The target is glycerate kinase.

Target sequence: MKFFGKIHDFFFPENEEVEAKDFVRFPNEADRYREIAAKLNQQLILTNRMCKDLNQRVFDLEKENQCLREMLAEVKK

Starting minibinder: MSIKEIQKALKENQILKSEAYLLVSESAENVDKEAVDASTEEFKAVTAEIVKLQFLLDKKITGSDIDIDVNDIVADWFANL

In silico complex, binder last:
């Protein structure tokens, strides 16, 4: 019987020959913490994009308001 | 708070959030549970501040006076970590 050690080597690419059953651990704390970091990175990207979109909206509205004020000044006579 | 003050605070908090994320990433690579937990809480706190500021800015843009409980929104985002 045989072969379980190859699956272990995929998760822990170590040079040591260790009996796979005694050393094998499945989704572990390192993988869990990497998943947390990946989710937080997605949140970081999201809030950065929301800030960028809000700043663009402010810029567009300031330009529109200036344009409207100039039109109002032309109408007043 | 003026729009310019909100925009400045958003920039400052975006830097703080990026720094907190780097701490989470480093702590995760070190498999250091206490460090991951602490830096994740810092990340959540800064995220809540950003969302509050984004909501305030949106209110000034739209003229809305609707209040939203930002803490509940942020807590829901992170509930499944």
């Amino acid at each position: 019987m045989k072969f379980f050690g190859k699956i272990h080597d995929f998760f822990f690419p170590e040079n040591e020959e260790v009996e796979a059953k005694d050393f094998v651990r499945f989704p572990n704390e390192a993988d869990r913490y990497r998943e947390i970091a990946a989710k937080l990175n997605q949140q970081l990207i999201l809030t950065n994009r929301m800030c960028k979109d809000l700043n663009q909206r402010v810029f567009d509205l300031e330009k529109e308001n200036q344009c409207l004020r100039e039109m109002l000044a032309e109408v007043k006579k | 708070m003026s729009i310019k003050e909100i925009q400045k605070a958003l920039k400052e908090n975006q830097i703080l959030k990026s720094e907190a994320y780097l701490l989470v990433s480093e702590s995760a690579e070190n498999v250091d549970k206490e460090a991951v937990d602490a830096s994740t809480e810092e990340f959540k706190a800064v995220t809540a501040e950003i969302v509050k500021l984004q909501f305030l800015l949106d209110k000034k843009i739209t003229g809305s006076d609707i209040d939203i409980d930002v803490n509940d929104i942020v807590a829901d985002w992170f509930a499944n970590l």

All structures and effects described here are computed predictions, untested by experiment.

The mutant Q14L/F43L ranks far lower than the starting design, which remains the running best. In that design, binder Gln14 lies against target Cys51, and binder Phe43 covers target Leu40, Gln43 and Leu44. The mutant cannot be placed reliably on the target. A leucine may fill the phenylalanine's space poorly, but either substitution could be responsible.

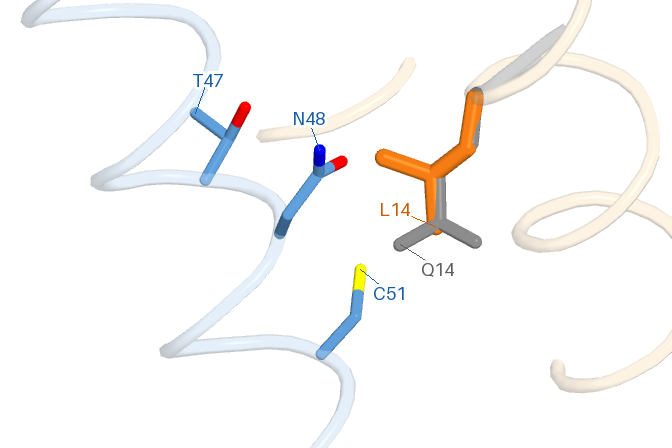
Q14L overlaid on the earlier pose, with the old side chain gray, the new one orange, and target Thr47, Asn48 and Cys51 blue. These views use one predicted model apiece and draw its polar contacts as dashes; the text counts only contacts that most of the models share.

I73V/L81N is predicted to stabilize the complex and becomes the running best. At the binder's C-terminus, Leu81 rested on target Ile36, Lys39 and Leu40, whereas Asn81 meets target Leu46 and hydrogen-bonds through its backbone to target Gln43. Binder Thr40 now reaches target Leu40, and binder Trp77 reaches target Thr47. Meanwhile, binder Phe78 loses its packing, and binder Leu57 leaves target Val58. Binder position 73 has no lasting target contact before or after, so the terminal substitution is the likelier cause, though it is not isolated.

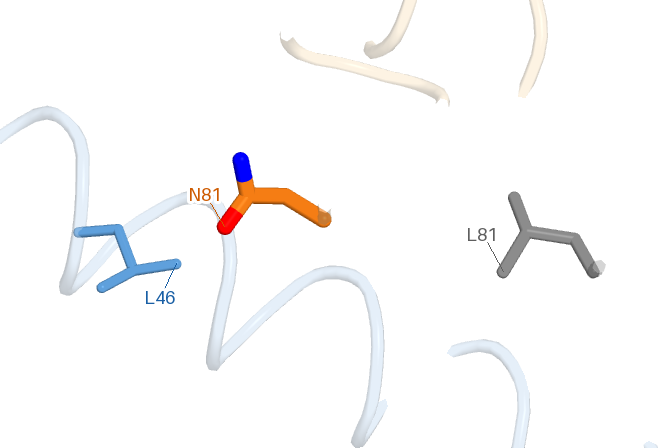
L81N beside target Leu46, with the old binder overlaid on the new pose.

I61Y/W77S is strongly disfavored by the calculation. Binder Ile61 sits among target Leu54, Arg57, Val58 and Leu61, and binder Trp77 lies over target Gln43 and Thr47. No dependable binding mode emerges for the mutant. Tyrosine may crowd the first site, while serine offers little to replace the indole ring at the second.

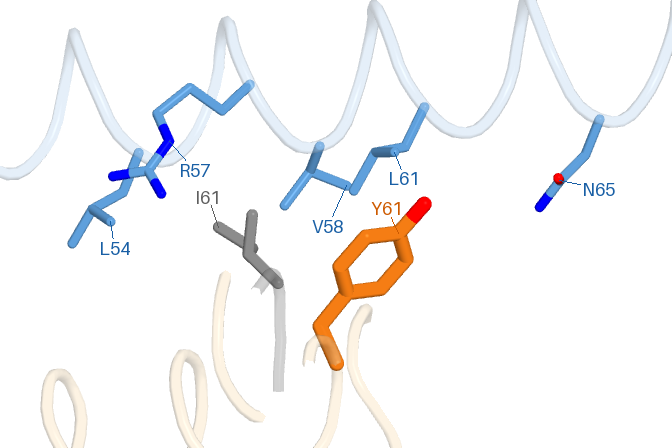
I61Y on the earlier pose, near target Leu54, Arg57, Val58 and Leu61.

K4S/Y21H gives a large predicted loss, and its position on the target is uncertain. Serine cannot keep the salt bridge from binder Lys4 to target Glu62. Histidine is smaller and more polar than binder Tyr21, and may be a poor match for the mostly nonpolar patch of target Ala37, Leu40, Asn41 and Leu44.

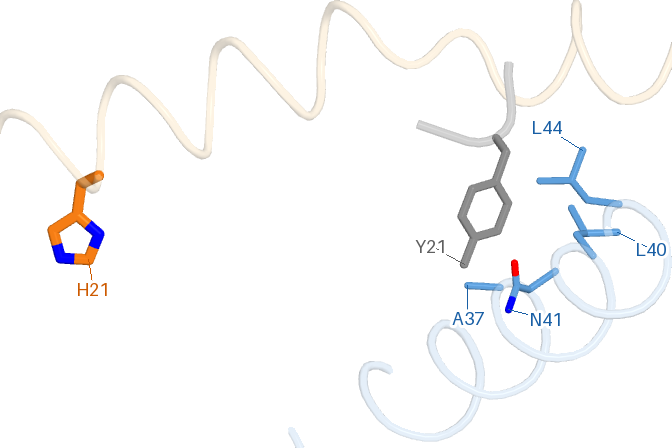
Y21H on the earlier pose, facing target Ala37, Leu40, Asn41 and Leu44.

Q7F/Y21W is expected to be a much weaker binder, with no trustworthy placement. Binder Gln7 hydrogen-bonds to target Asn55 and touches target Val58, and a phenylalanine side chain cannot supply that bond. Tryptophan keeps binder position 21 aromatic but may be too bulky for the tyrosine's site.

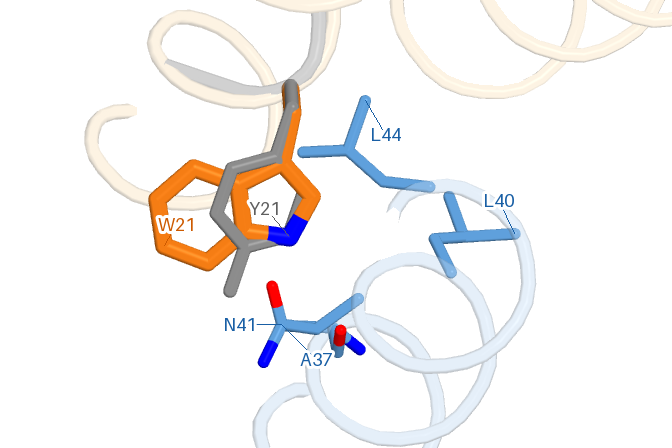
Y21W on the earlier pose, with target Ala37, Leu40, Asn41 and Leu44.

V24T/K33A ranks lower than the running best. Binder Val24 contacts target Ala37 and Leu40, but Thr24 keeps only Leu40. Binder Tyr21 also loses target Ala37, and binder Thr40 loses target Leu40. Since binder Ala33 still meets target Tyr33 as the lysine did, the contacts point more toward the threonine, whose hydroxyl enters a nonpolar patch.

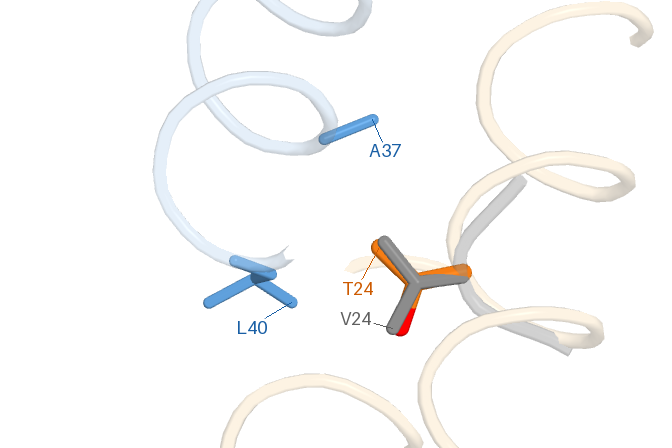
V24T next to target Ala37 and Leu40.

Y21V/V31N is predicted to destabilize the complex greatly. The shorter binder Val21 holds target Leu40 and Asn41 but no longer reaches Ala37 or Leu44. In the binder's loop, Val31 spanned target Glu29, Ala30 and Tyr33, whereas Asn31 contacts only Ala30, hydrogen-bonding to its backbone. That bond and a restored contact between binder Leu57 and target Val58 apparently cannot offset the lost packing.

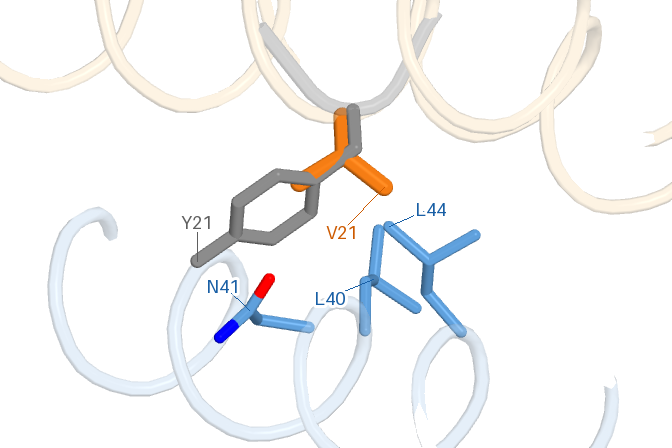
Y21V near target Leu40, Asn41 and Leu44, with the old binder overlaid on the new pose.

For V31G/W77F, the predicted loss is large. Lacking a side chain, binder Gly31 only grazes target Tyr33 and may loosen the loop. Binder Phe77 keeps the tryptophan's partners, target Gln43 and Thr47, and binder Phe78 joins it on Gln43. However, binder Tyr21, Phe43 and Gln54 lose target Leu44, Gln43 and Cys51, respectively, suggesting a disturbance well beyond the substituted sites.

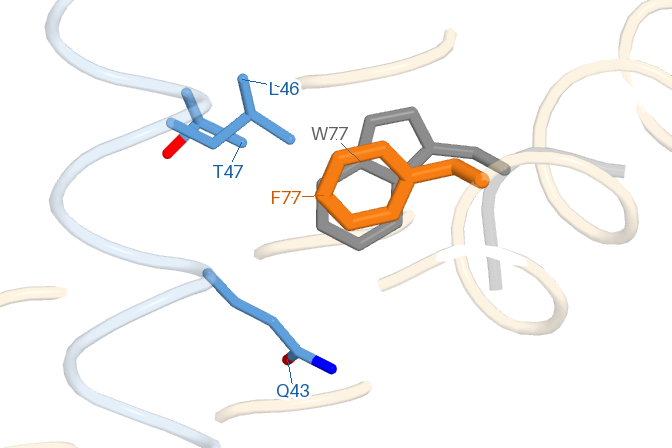
W77F alongside target Gln43, Leu46 and Thr47.

The calculation strongly disfavors A28Q/F43L and leaves the bound arrangement unresolved. Binder Ala28 sits against target Tyr33, where glutamine may not fit. Leucine again removes the binder's ring from target Leu40, Gln43 and Leu44. Both mutants containing F43L fare badly, which implicates it, although each carries another substitution.

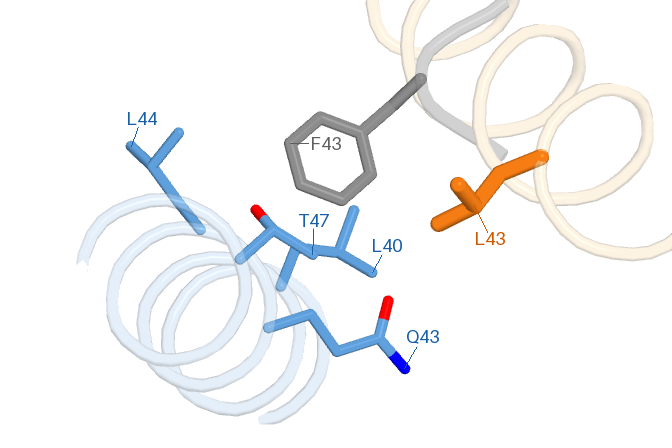
F43L on the earlier pose, among target Leu40, Gln43, Leu44 and Thr47.

I3R/Q7M is expected to be a weaker binder. Binder Arg3 keeps the isoleucine's contact with target Val58 and forms a salt bridge to target Glu62, but binder Lys4 loses its own bridge to that glutamate. Binder Met7 retains target Val58 without the hydrogen bond to target Asn55, and binder Leu10 and Gln14 both leave target Cys51. The new charge pair seems merely to replace the old one while other contacts are lost.

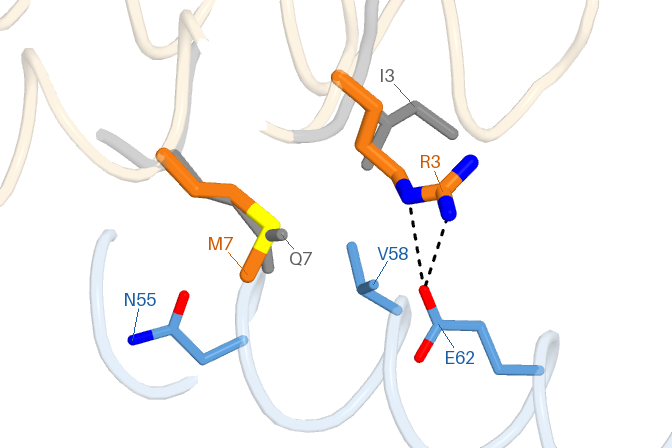
I3R/Q7M with target Asn55, Val58 and Glu62.

W77G/F78L ranks far below the running best and yields no credible docked structure. Glycine removes the binder's indole from target Gln43 and Thr47 and may also weaken the third helix. Binder Phe78 only brushes target Gln43 in the running best, so the missing tryptophan is the more plausible cause.

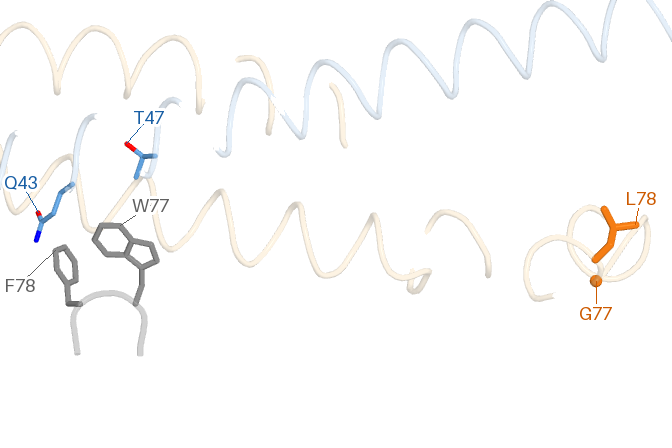
W77G/F78L on the earlier pose, by target Gln43 and Thr47.

Q7A/L57K brings a large predicted loss, with the binder's placement in doubt. Alanine cannot make the hydrogen bond from binder Gln7 to target Asn55. Lysine puts a charge where binder Leu57 met target Leu54, probably an unfavorable setting for it.

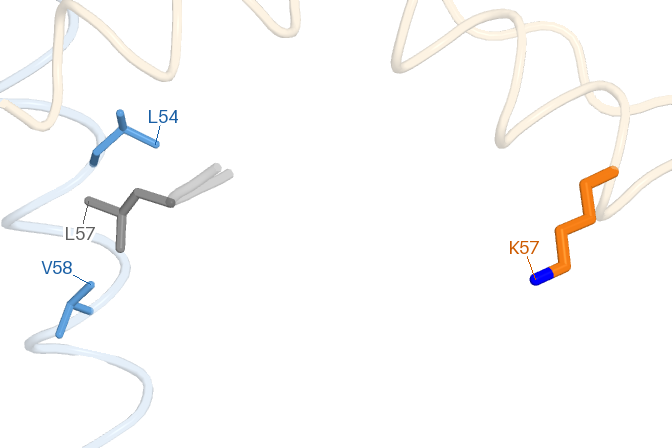
L57K on the earlier pose, opposite target Leu54 and Val58.

A28I/N81L is predicted to destabilize the complex substantially. Binder Leu81 returns to target Ile36 and Lys39, giving up the asparagine's links to Gln43 and Leu46. Binder Ile28 still touches target Tyr33, and binder Leu57 regains target Val58. However, binder Val31 loses target Tyr33, and binder Tyr21 and Val24 lose target Ala37. The bulkier isoleucine may wedge its neighbors away, but its effect cannot be separated from the terminal reversion.

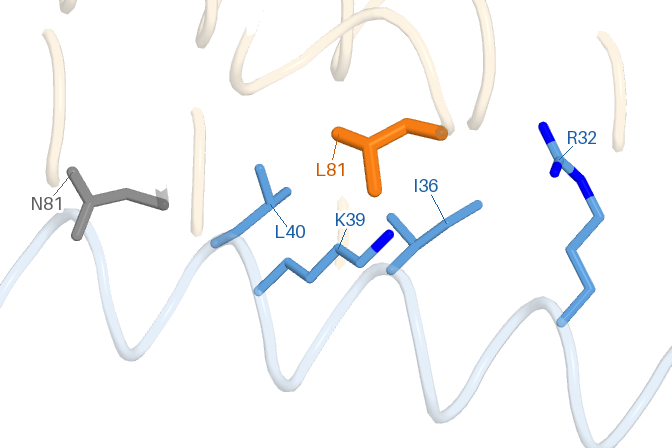
N81L near target Arg32, Ile36, Lys39 and Leu40, with the old binder overlaid on the new pose.

I3Y/W77S is heavily disfavored, and its contacts cannot be assigned with confidence. Tyrosine brings a large ring to the spot where binder Ile3 meets target Val58, and serine again strips the cover from target Gln43 and Thr47. Every mutant with a small residue at binder position 77 has ranked far lower, consistent with a need for bulk there.

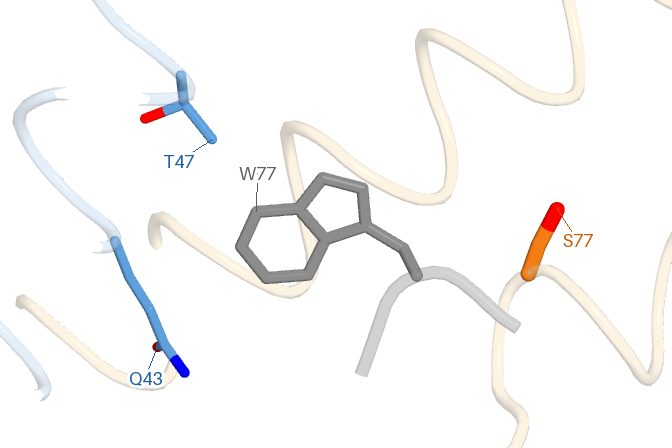
W77S on the earlier pose, beside target Gln43 and Thr47.

V31Y/D58F is expected to bind much more weakly and has no well-defined position on the target. Phenylalanine removes the charge that pairs binder Asp58 with target Arg57. Tyrosine may be too large for the niche that binder Val31 occupies against target Glu29, Ala30 and Tyr33.

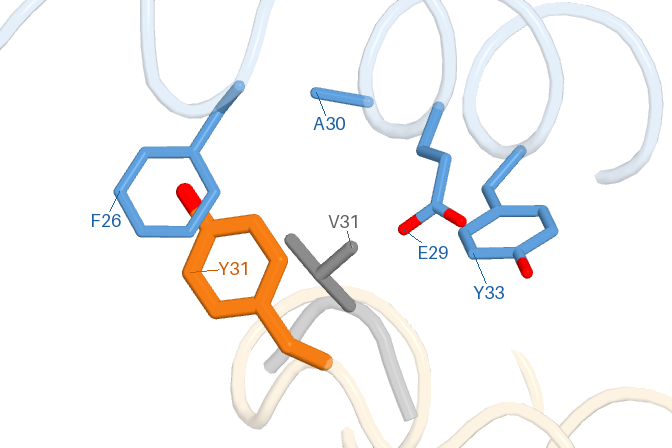
V31Y on the earlier pose, with target Phe26, Glu29, Ala30 and Tyr33.

I3M/K17Q gives a large predicted gain and becomes the running best. Binder Met3 reaches target Leu61 instead of Val58, which binder Leu57 now contacts again. Binder Gln17 keeps the lysine's packing against target Leu44 and its hydrogen bond to target Thr47, but drops the bond to the backbone of target Gln43. The contacts alone do not explain so large a gain. Possibly a neutral amide costs less to bury beside a leucine than a charged amine does.

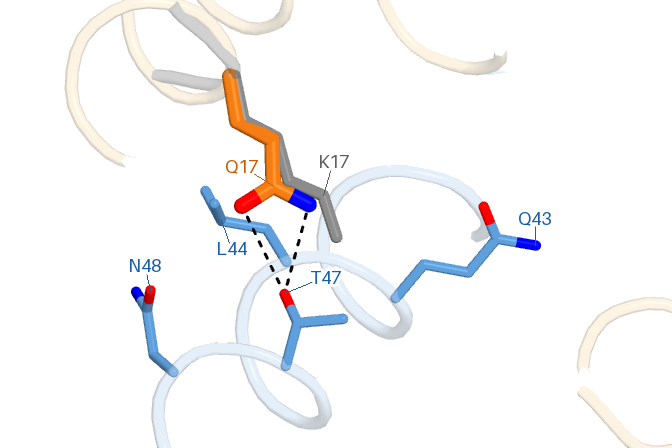
K17Q among target Gln43, Leu44, Thr47 and Asn48.

M3I/K8E ranks about level with the running best and is not carried forward. Binder Ile3 moves back from target Leu61 to Val58, and binder position 8 makes no persistent target contact as either lysine or glutamate. Methionine thus appears dispensable, which points to K17Q as the source of the preceding gain, unless K8E masks a cost of the reversion.

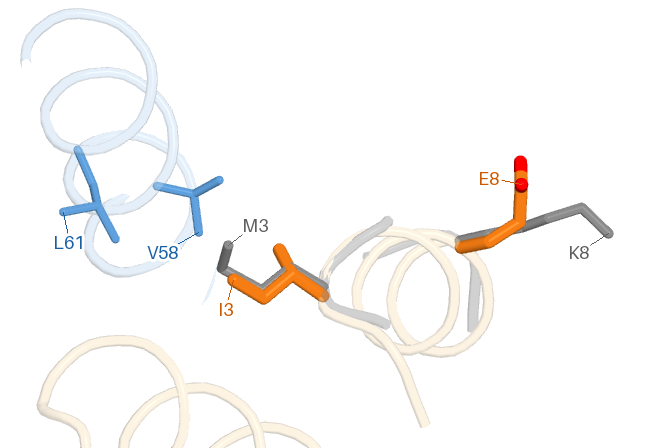
M3I/K8E with target Val58 and Leu61.

The best design overall carries I3M/K17Q/I73V/L81N. It ranks far higher than the start, and its interface is predicted with confidence.

Final sequence: MSMKEIQKALKENQILQSEAYLLVSESAENVDKEAVDASTEEFKAVTAEIVKLQFLLDKKITGSDIDIDVNDVVADWFANN

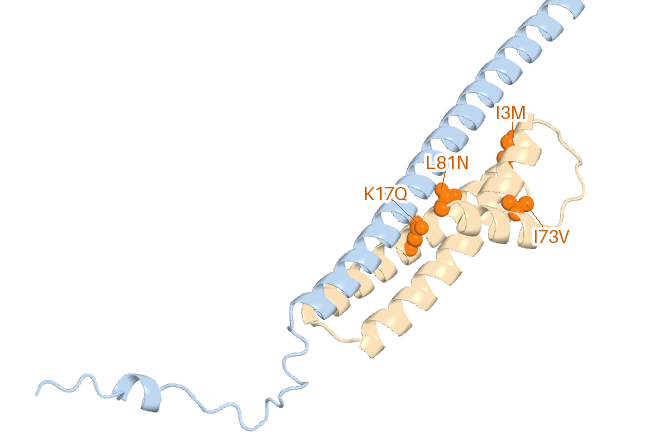
The final complex, with the target pale blue, the binder pale orange, and side chains that differ from the start as orange spheres.

Against this target, the predictions favor a binder that covers a long, largely nonpolar helical face, though the paired substitutions make each positional preference an inference. At the center, they favor the binder's aromatic Tyr21, Phe43 and Trp77, with nonpolar Val24, over the stretch from target Ala37 to Thr47. Around target Tyr33, compact side chains are preferred, as in binder Ala28 and Val31. Toward the other end, aliphatic binder Leu57 and Ile61 suit the region of target Leu54 and Val58, and binder position 3 accepts methionine or isoleucine.

The favored polar contacts join binder Gln17, Gln7 and Gln14 to target Thr47, Asn55 and Asn48, respectively, and the backbone of binder Asn81 to target Gln43. Salt bridges link binder Lys4 to target Glu62 and binder Asp58 to target Arg57. The predictions argue against removing these partners, shrinking the central aromatics, enlarging binder positions 21, 28 or 31, cutting position 31 to glycine, making 24 or 31 polar, and placing lysine at 17 or 57.